Researcher: The target is a head-tail adaptor from unclassified Caudoviricetes, possibly a single domain of it: MQHKITAGQLTEYVVIKEGFNVPDENGEIGGERKVFDARADVLVRSGGELAQYGTVVTSEVITALMWYDKRAKNSMYIEWDGKVYRIEHVRPDSQKRSMIITAEIERDD

The starting design is a nanobody: QVQLVESGGGLVQAGGSLRLSCAASGFTFNDRDMYWYRQAPGKEREWVAAIFPLFGITEYADSVKGRFTISRDNAKNTVYLQMNSLKPEDTAVYYCYVFLGRKYWGQGTQVTVSA

Backbone model:
């Protein structure tokens, strides 16, 4: 079964970033580096669905459909709409034209 | 409480077919991405199939593509794995999986394919 992405489907802007342990120009380790950006179709799952079943409501999960980019890895982050999400899966299609990224909201508080 | 219960495993001869079921409860099943994994003795657990309902996409590992079909029935809160043209290499415990901010696994169902 194959699917095709259409240009009109990918309306959201996302940035794929990595946290890194490489020193910057001052020898400091840490921070995030942009790997690439992309247009995506982003679907949001809120903790509200889990709360109605008595589950702890601490997570927001997104699924983003975009053009395939081999640089995307599970260890990275996806930034969307001013929020940062930790990538759980990168799932390319079999022809490596598109991929789906599943990610969970990164908590920094 | 999130629960995933697999069924439909068993012993089958090579070339045969089985249909696995995963009954889901404790979360909103409609439009939720769902996955099948498997683990053979002495091997790492490996991804087999995924269904992404809101995108209308199914994807498969290369080793099962063309032989296995993932599907779902929203009325029964159930995801299926139709396995055709089974090979001894498909022998494994098959697990249903969902990610809801935490990883949830079923107990698994054994599939054994004899030569």
């Amino acid at each position: 079964m194959q699917h095709k992405i259409t240009a009109g489907q990918l309306t959201e802007y996302v940035v794929i970033k990595e946290g890194f342990n490489v020193p910057d120009e001052n020898g400091e380790i840490g921070g995030e580096r942009k790997v690439f950006d992309a247009r995506a179709d982003v679907l949001v799952r809120s903790g509200g669905e889990l709360a109605q079943y008595g589950t702890v409501v601490t997570s927001e999960v997104i699924t983003a459909l975009m053009w395939y980019d081999k640089r995307a890895k599970n260890s990275m982050y996806i930034e969307w709409d001013g929020k940062v999400y930790r990538i759980e899966h990168v799932r390319p299609d079999s022809q490596k034209r598109s991929m789906i990224i599943t990610a969970e909201i990164e908590r920094d508080d | 409480q999130v629960q995933l219960v697999e069924s439909g495993g068993g012993l089958v001869q090579a070339g045969g077919s089985l249909r696995l079921s995963c009954a889901a409860s404790g979360f909103t099943f409609n439009d939720r991405d769902m996955y099948w994994y498997r683990q053979a003795p002495g091997k790492e657990r490996e991804w087999v199939a995924a269904i992404f309902p809101l995108f209308g996409i199914t994807e498969y590992a290369d080793s099962v593509k063309g032989r296995f079909t993932i599907s779902r029935d929203n009325a029964k809160n159930t995801v299926y794995l139709q396995m055709n043209s089974l090979k001894p290499e498909d022998t494994a415990v098959y697990y249903c999986y969902v990610f809801l901010g935490r990883k949830y696994w079923g107990q698994g169902t054994q599939v054994t394919v004899s030569a």

How does it sit?

Modeller: All structures and binding effects here are computed, not measured, and numbering is sequential along each chain. The nanobody lies mainly against beta strands. Its CDR2 residues Phe52, Leu54, Phe55 and Ile57 cover a hydrophobic patch formed by target Leu43, Leu65 and Ile100. CDR1 meets target Arg45, while CDR3 reaches target Leu50, Val61 and Glu88.

Researcher: With that as the baseline, what about Phe55 to Asn, Thr58 to Phe and Lys103 to Tyr in the binder?

Modeller: Phe55 rests against target Asp41, Leu43, Thr63, Leu65 and Ile100, Thr58 grazes target Met1, and Lys103 forms a salt bridge with target Glu88. Predicted affinity is far lower. No reliable pose emerges, but losing both hydrophobic packing and a charge pair is a plausible cause.

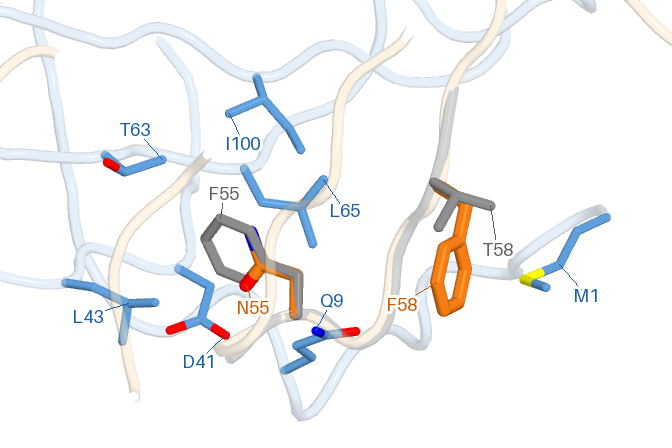
Phe55 to Asn and Thr58 to Phe are overlaid on the earlier pose, with old side chains gray, new ones orange, and target residues, including Met1, Leu43 and Leu65, blue. Each close-up shows one of several predicted models, with close polar atoms joined by dashes; the text follows the consensus of the predictions, so the two can differ.

Researcher: How does Gly101 to Arg fare?

Modeller: This CDR3 glycine lightly brushes target Ser59, Val61 and Glu104. The candidate underperforms in silico. Its placement is uncertain, though arginine may be too large here, even with a glutamate nearby.

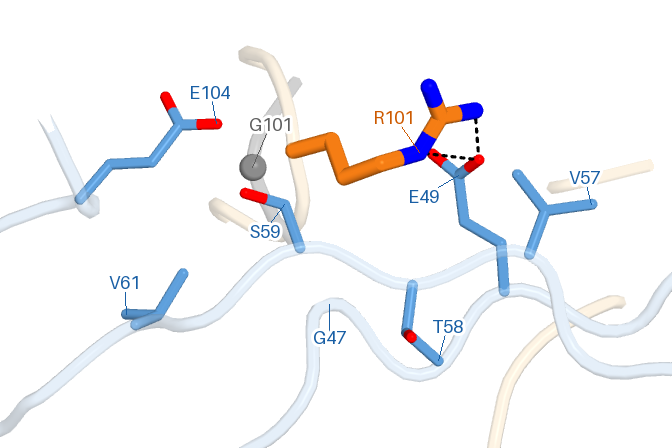
Gly101 to Arg is shown near target Ser59, Val61 and Glu104.

Researcher: And Leu100 to Val?

Modeller: Binder Leu100 leans on target Leu50. With valine, predicted affinity is lower. There is no dependable pose, but the shorter side chain, branched close to the backbone, may fit that leucine less well.

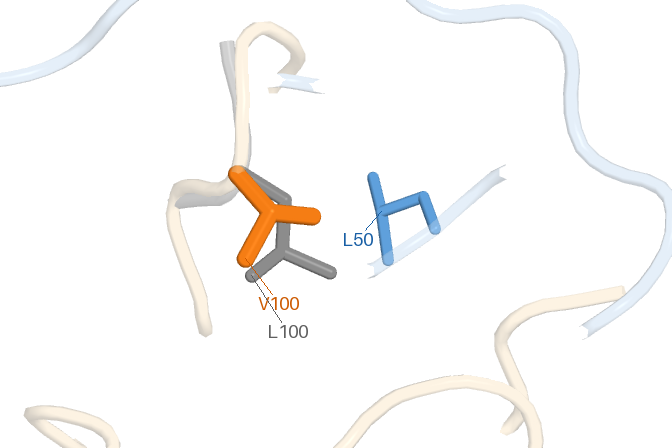
Leu100 to Val appears beside target Leu50.

Researcher: What about Asp33 to Glu with Tyr104 to Phe?

Modeller: Asp33 in CDR1 hydrogen-bonds to target Thr63, and Tyr104 in CDR3 just reaches target Thr55. The pair underperforms in silico. Without a trustworthy pose, either the longer acid or the missing hydroxyl could be responsible.

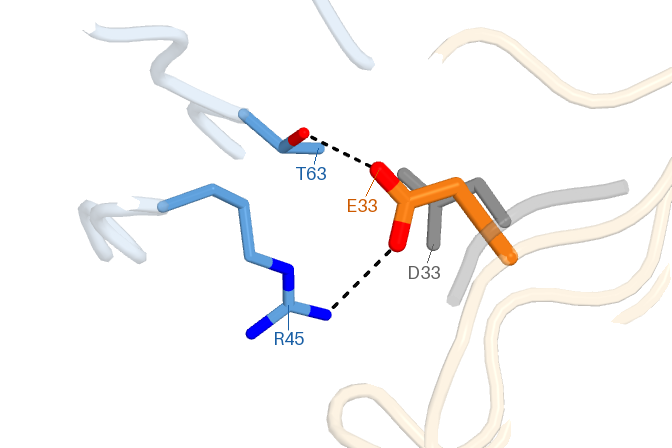
Asp33 to Glu is shown with target Arg45 and Thr63.

Researcher: What do Asp31 to Asn, Arg32 to Ile and Phe52 to Leu do together?

Modeller: Asp31 hydrogen-bonds through its backbone to target Arg45. Arg32 lies against that same arginine, despite their like charges, and pairs with target Glu49. Phe52 contacts target Arg91 and Ile100. Predicted affinity is much lower, and no clear pose results. Losing the salt bridge or the aromatic face might explain it.

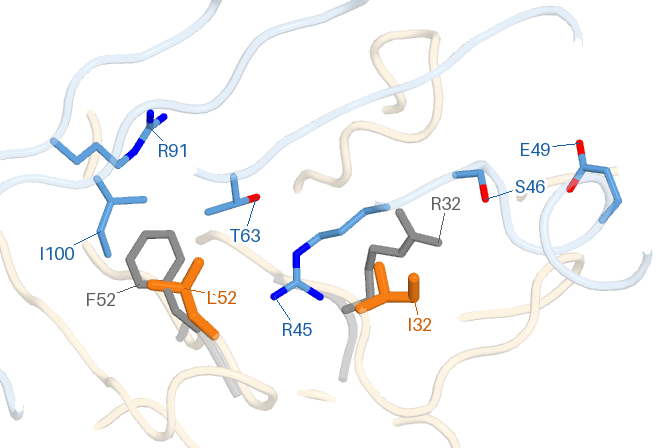
Arg32 to Ile and Phe52 to Leu appear with target Arg45, Glu49, Arg91 and Ile100.

Researcher: And Gly101 to Ala?

Modeller: This adds just a methyl group where glycine skims target Ser59, Val61 and Glu104. The candidate underperforms in silico and cannot be placed reliably. Taken with the arginine result, this suggests tight space or a loop shape that needs glycine.

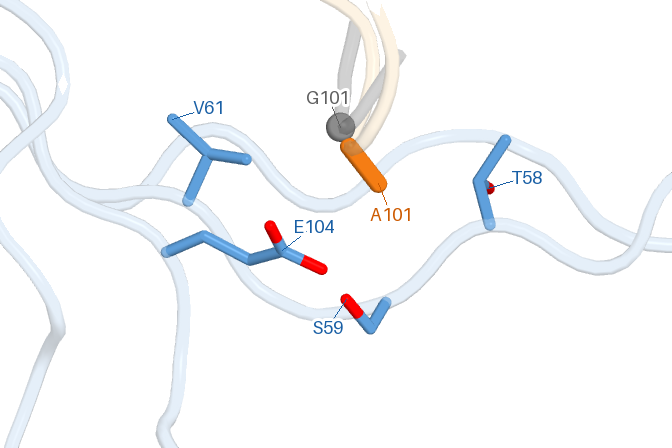
Gly101 to Ala is shown near target Ser59, Val61 and Glu104.

Researcher: What happens with Lys103 to Arg?

Modeller: Lys103 in CDR3 pairs with target Glu88. Predicted affinity is higher, and this candidate becomes the baseline. Arg103 keeps the salt bridge, and binder Phe99 gains contact with target Thr102. Arginine's broad guanidinium group may engage the carboxylate in a way that seats the loop better.

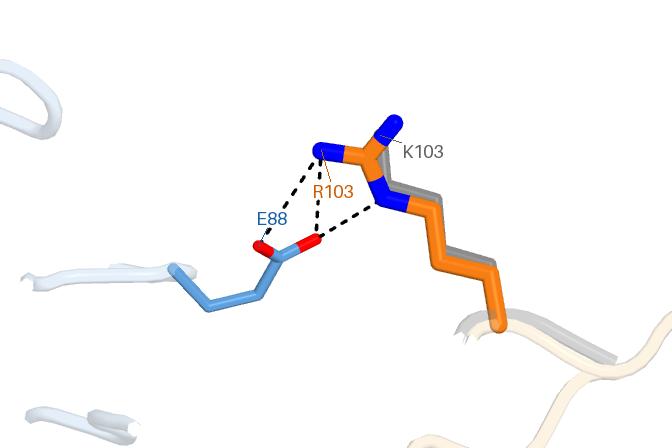
Lys103 to Arg appears beside target Glu88.

Researcher: How about Arg32 to Leu with Phe52 to Ile?

Modeller: Arg32 sits near the like charge of target Arg45, and Phe52 lies against target Arg91 and Ile100. The candidate underperforms by a wide margin in silico, with no settled pose. It resembles the earlier pairing of aliphatic residues here, so position 32 may prefer polarity, position 52 a ring, or both.

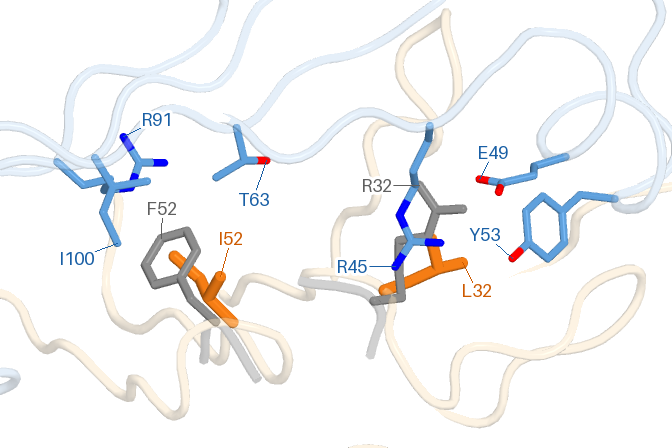
Arg32 to Leu and Phe52 to Ile are shown with target Arg45, Arg91 and Ile100.

Researcher: What about Phe52 to Tyr, Phe55 to Tyr and Gly56 to Arg?

Modeller: Phe52 touches target Arg91 and Ile100, Phe55 covers the patch around target Leu43 and Leu65, and Gly56 grazes target His3. This candidate outperforms the baseline in silico, so all three substitutions carry forward.

Tyr55 keeps the ring's packing and adds hydrogen bonds to the backbone of target Asp41, Thr63 and Leu65, and to the Thr63 side chain. Tyr52 retains target Ile100 but not Arg91, and Arg56 rests on target His3. Elsewhere, the backbone of binder Thr58 bonds to target Gln2, while binder Asp33 loses its bond to target Thr63. The Tyr55 hydroxyl plausibly helps by satisfying polar groups beside the hydrophobic patch, but its contribution is not isolated.

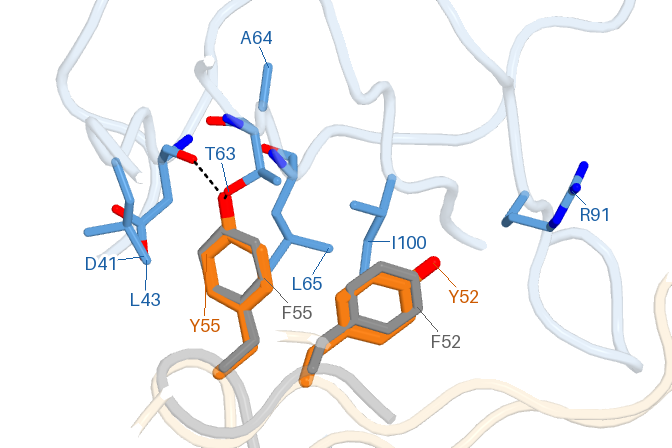
Phe55 to Tyr and Phe52 to Tyr appear with target Asp41, Leu43, Thr63, Leu65 and Ile100.

Researcher: And Arg32 to Gln with Arg102 to Met?

Modeller: In this baseline, Arg32 hydrogen-bonds to the backbone of target Arg45, and Arg102 has no persistent target contact. Predicted affinity is higher, making this the new baseline. Gln32 only brushes target Arg45, Met102 finds no steady partner, and binder Leu54 loses contact with that arginine. These contacts do not explain the gain, though less positive charge near target Arg45 might help.

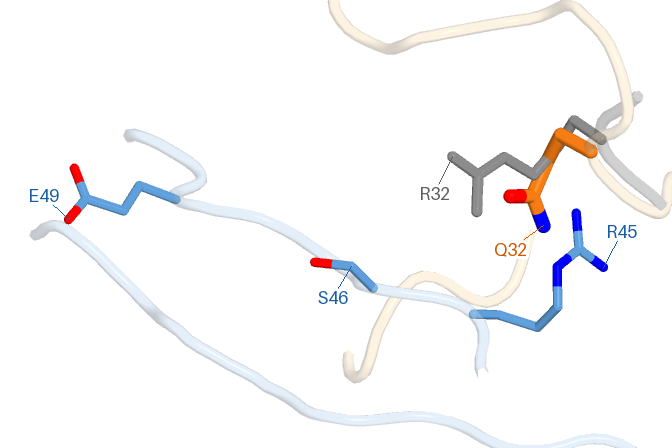
Arg32 to Gln is shown near target Arg45, Ser46 and Glu49.

Researcher: What does Tyr52 to Glu do?

Modeller: Tyr52 lies against target Ile100. Predicted affinity is far lower with glutamate. The pose is unresolved, but a carboxylate is probably a poor replacement for a ring beside a hydrophobic side chain, since shielding a charge from water is costly.

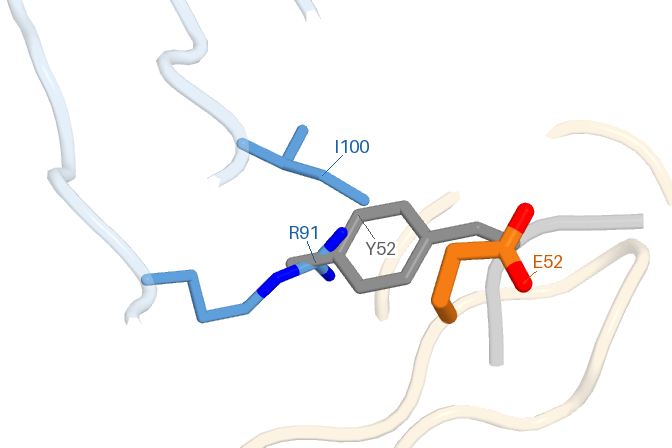
Tyr52 to Glu appears with target Arg91 and Ile100.

Researcher: How do Glu59 to His and Tyr104 to Met fare?

Modeller: Glu59 touches target Asp93, despite their shared charge, and hydrogen-bonds to the backbone of target Ser94. Tyr104 has no lasting contact. In silico, the candidate underperforms heavily and lacks a reliable pose. That hydrogen bond may matter more than the repulsion, or Tyr104 may support the binder's own loop.

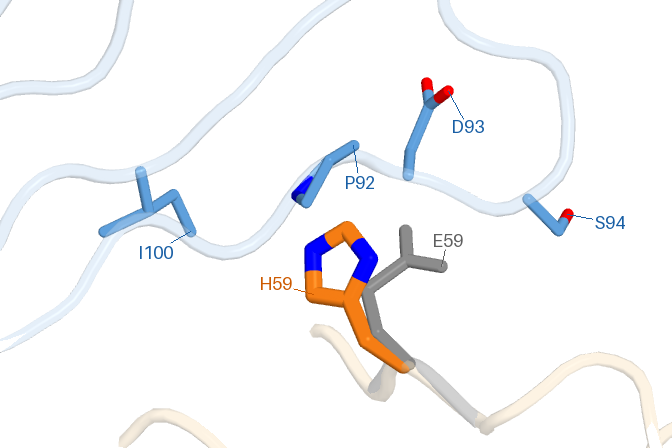
Glu59 to His is overlaid on the earlier pose near target Asp93 and Ser94.

Researcher: What about Leu100 to Val with Gly101 to Leu?

Modeller: Leu100 contacts target Leu50, while Gly101 skims target Ser59, Val61 and Glu104. Predicted affinity is much lower. Val100 still meets target Leu50, and Leu101 nestles against target Leu50, Val57 and Ser59, but binder Ile57 loses target Ile100. Bulk in CDR3 may shift the nanobody at CDR2's expense, so new local contacts need not improve the overall fit.

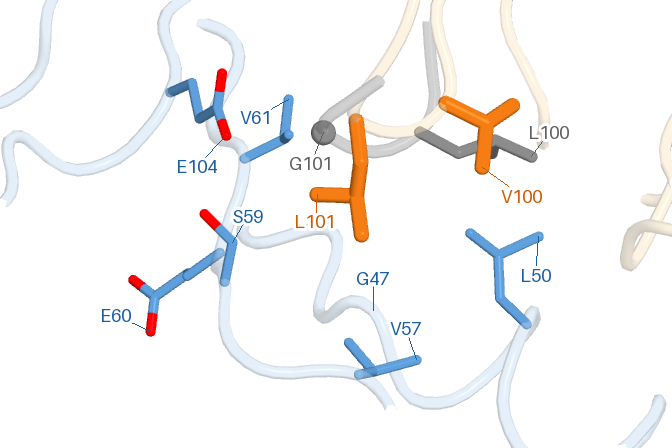
Gly101 to Leu and Leu100 to Val are shown with target Leu50, Val57 and Ser59.

Researcher: And Asp33 to Arg, Tyr52 to Asn and Leu100 to Gly?

Modeller: Asp33 now forms a salt bridge with target Arg45, Tyr52 meets target Ile100, and Leu100 meets target Leu50. The candidate greatly underperforms in silico. No convincing pose emerges, though likely costs include charge repulsion and the loss of hydrophobic packing in both CDR2 and CDR3.

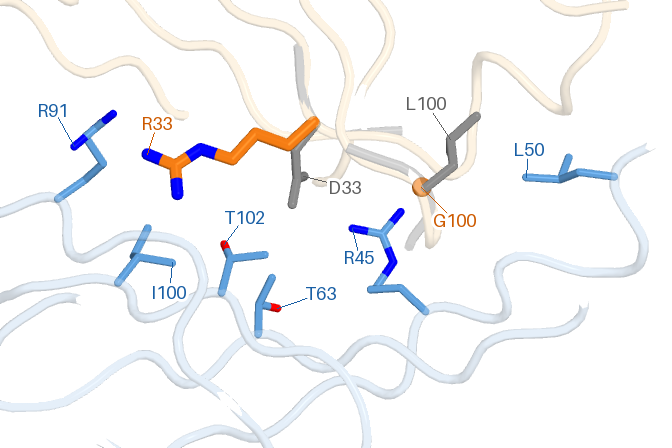
Asp33 to Arg and Leu100 to Gly are overlaid on the earlier pose with target Arg45 and Leu50.

Researcher: What happens with Asp33 to Tyr and Tyr52 to Phe?

Modeller: Asp33 pairs with target Arg45, and Tyr52 rests on target Ile100. Predicted affinity is far lower, and the placement is uncertain. Since earlier baselines accommodate Phe52, suspicion falls on exchanging the small acid for a bulky ring, although the effects are not separated.

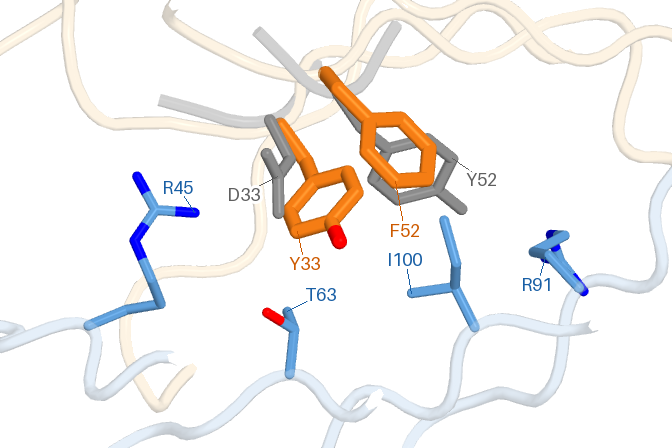
Asp33 to Tyr and Tyr52 to Phe are overlaid on the earlier pose near target Arg45 and Ile100.

Researcher: How about Asp31 to Asn alone?

Modeller: Asp31 bonds through its backbone to target Arg45. Predicted affinity is essentially unchanged, and the baseline stays. Asn31 keeps that bond, probably because it does not depend on the side chain's charge.

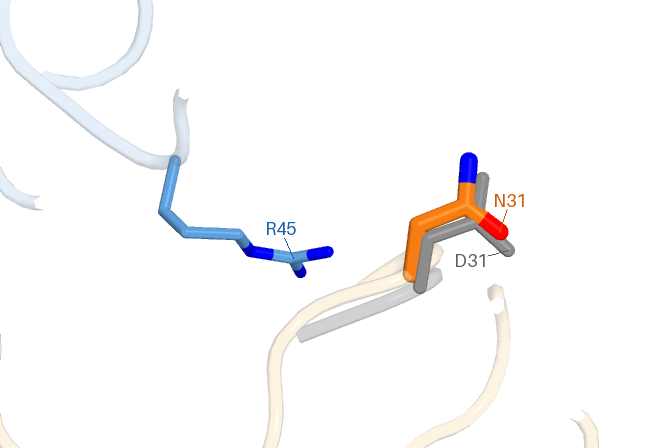
Asp31 to Asn appears beside target Arg45.

Researcher: Which design is best overall?

Modeller: The best in these predictions is: QVQLVESGGGLVQAGGSLRLSCAASGFTFNDQDMYWYRQAPGKEREWVAAIYPLYRITEYADSVKGRFTISRDNAKNTVYLQMNSLKPEDTAVYYCYVFLGMRYWGQGTQVTVSA

It carries Arg32 to Gln, Phe52 to Tyr, Phe55 to Tyr, Gly56 to Arg, Arg102 to Met and Lys103 to Arg. It far outperforms the starting design in silico, and its interface is modelled with confidence.

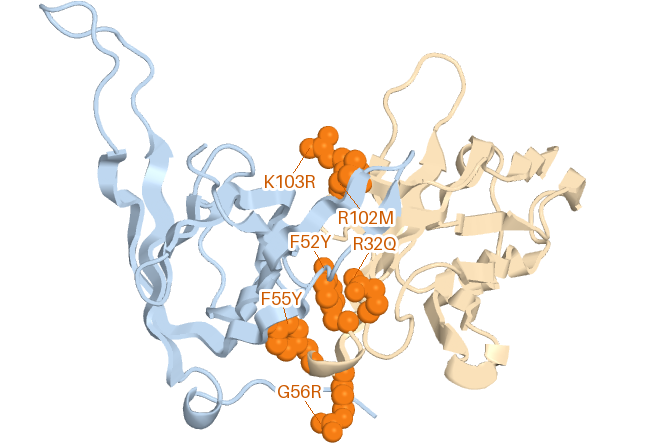
The whole final complex shows the target in pale blue and the binder in pale orange, with side chains that differ from the start as orange spheres.

Researcher: What does this target want from a binder?

Modeller: The predictions favor an aromatic and hydrophobic CDR2 over target Leu43, Leu65 and Ile100: a ring at binder position 52, Leu54, Ile57, and a Tyr55 that both packs and hydrogen-bonds. They also favor complementary charges, with binder Asp33 facing target Arg45 and binder Arg103 facing target Glu88. In CDR3, Leu100 suits target Leu50, and Gly101 is preferred to every replacement tried.

Binder Glu59 and Lys65 hydrogen-bond to target Ser94, binder Tyr37 and Trp47 meet target Arg91, and binder Phe99 covers target Val61 and Thr102, although no candidate tests these individually.

The predictions argue against added bulk at binder position 101, a shorter side chain at 100 and an acid at 52. Less directly, because the evidence comes from combined substitutions, they discourage removing the ring at 55, placing aliphatic residues at 32, and replacing Asp33 or Glu59.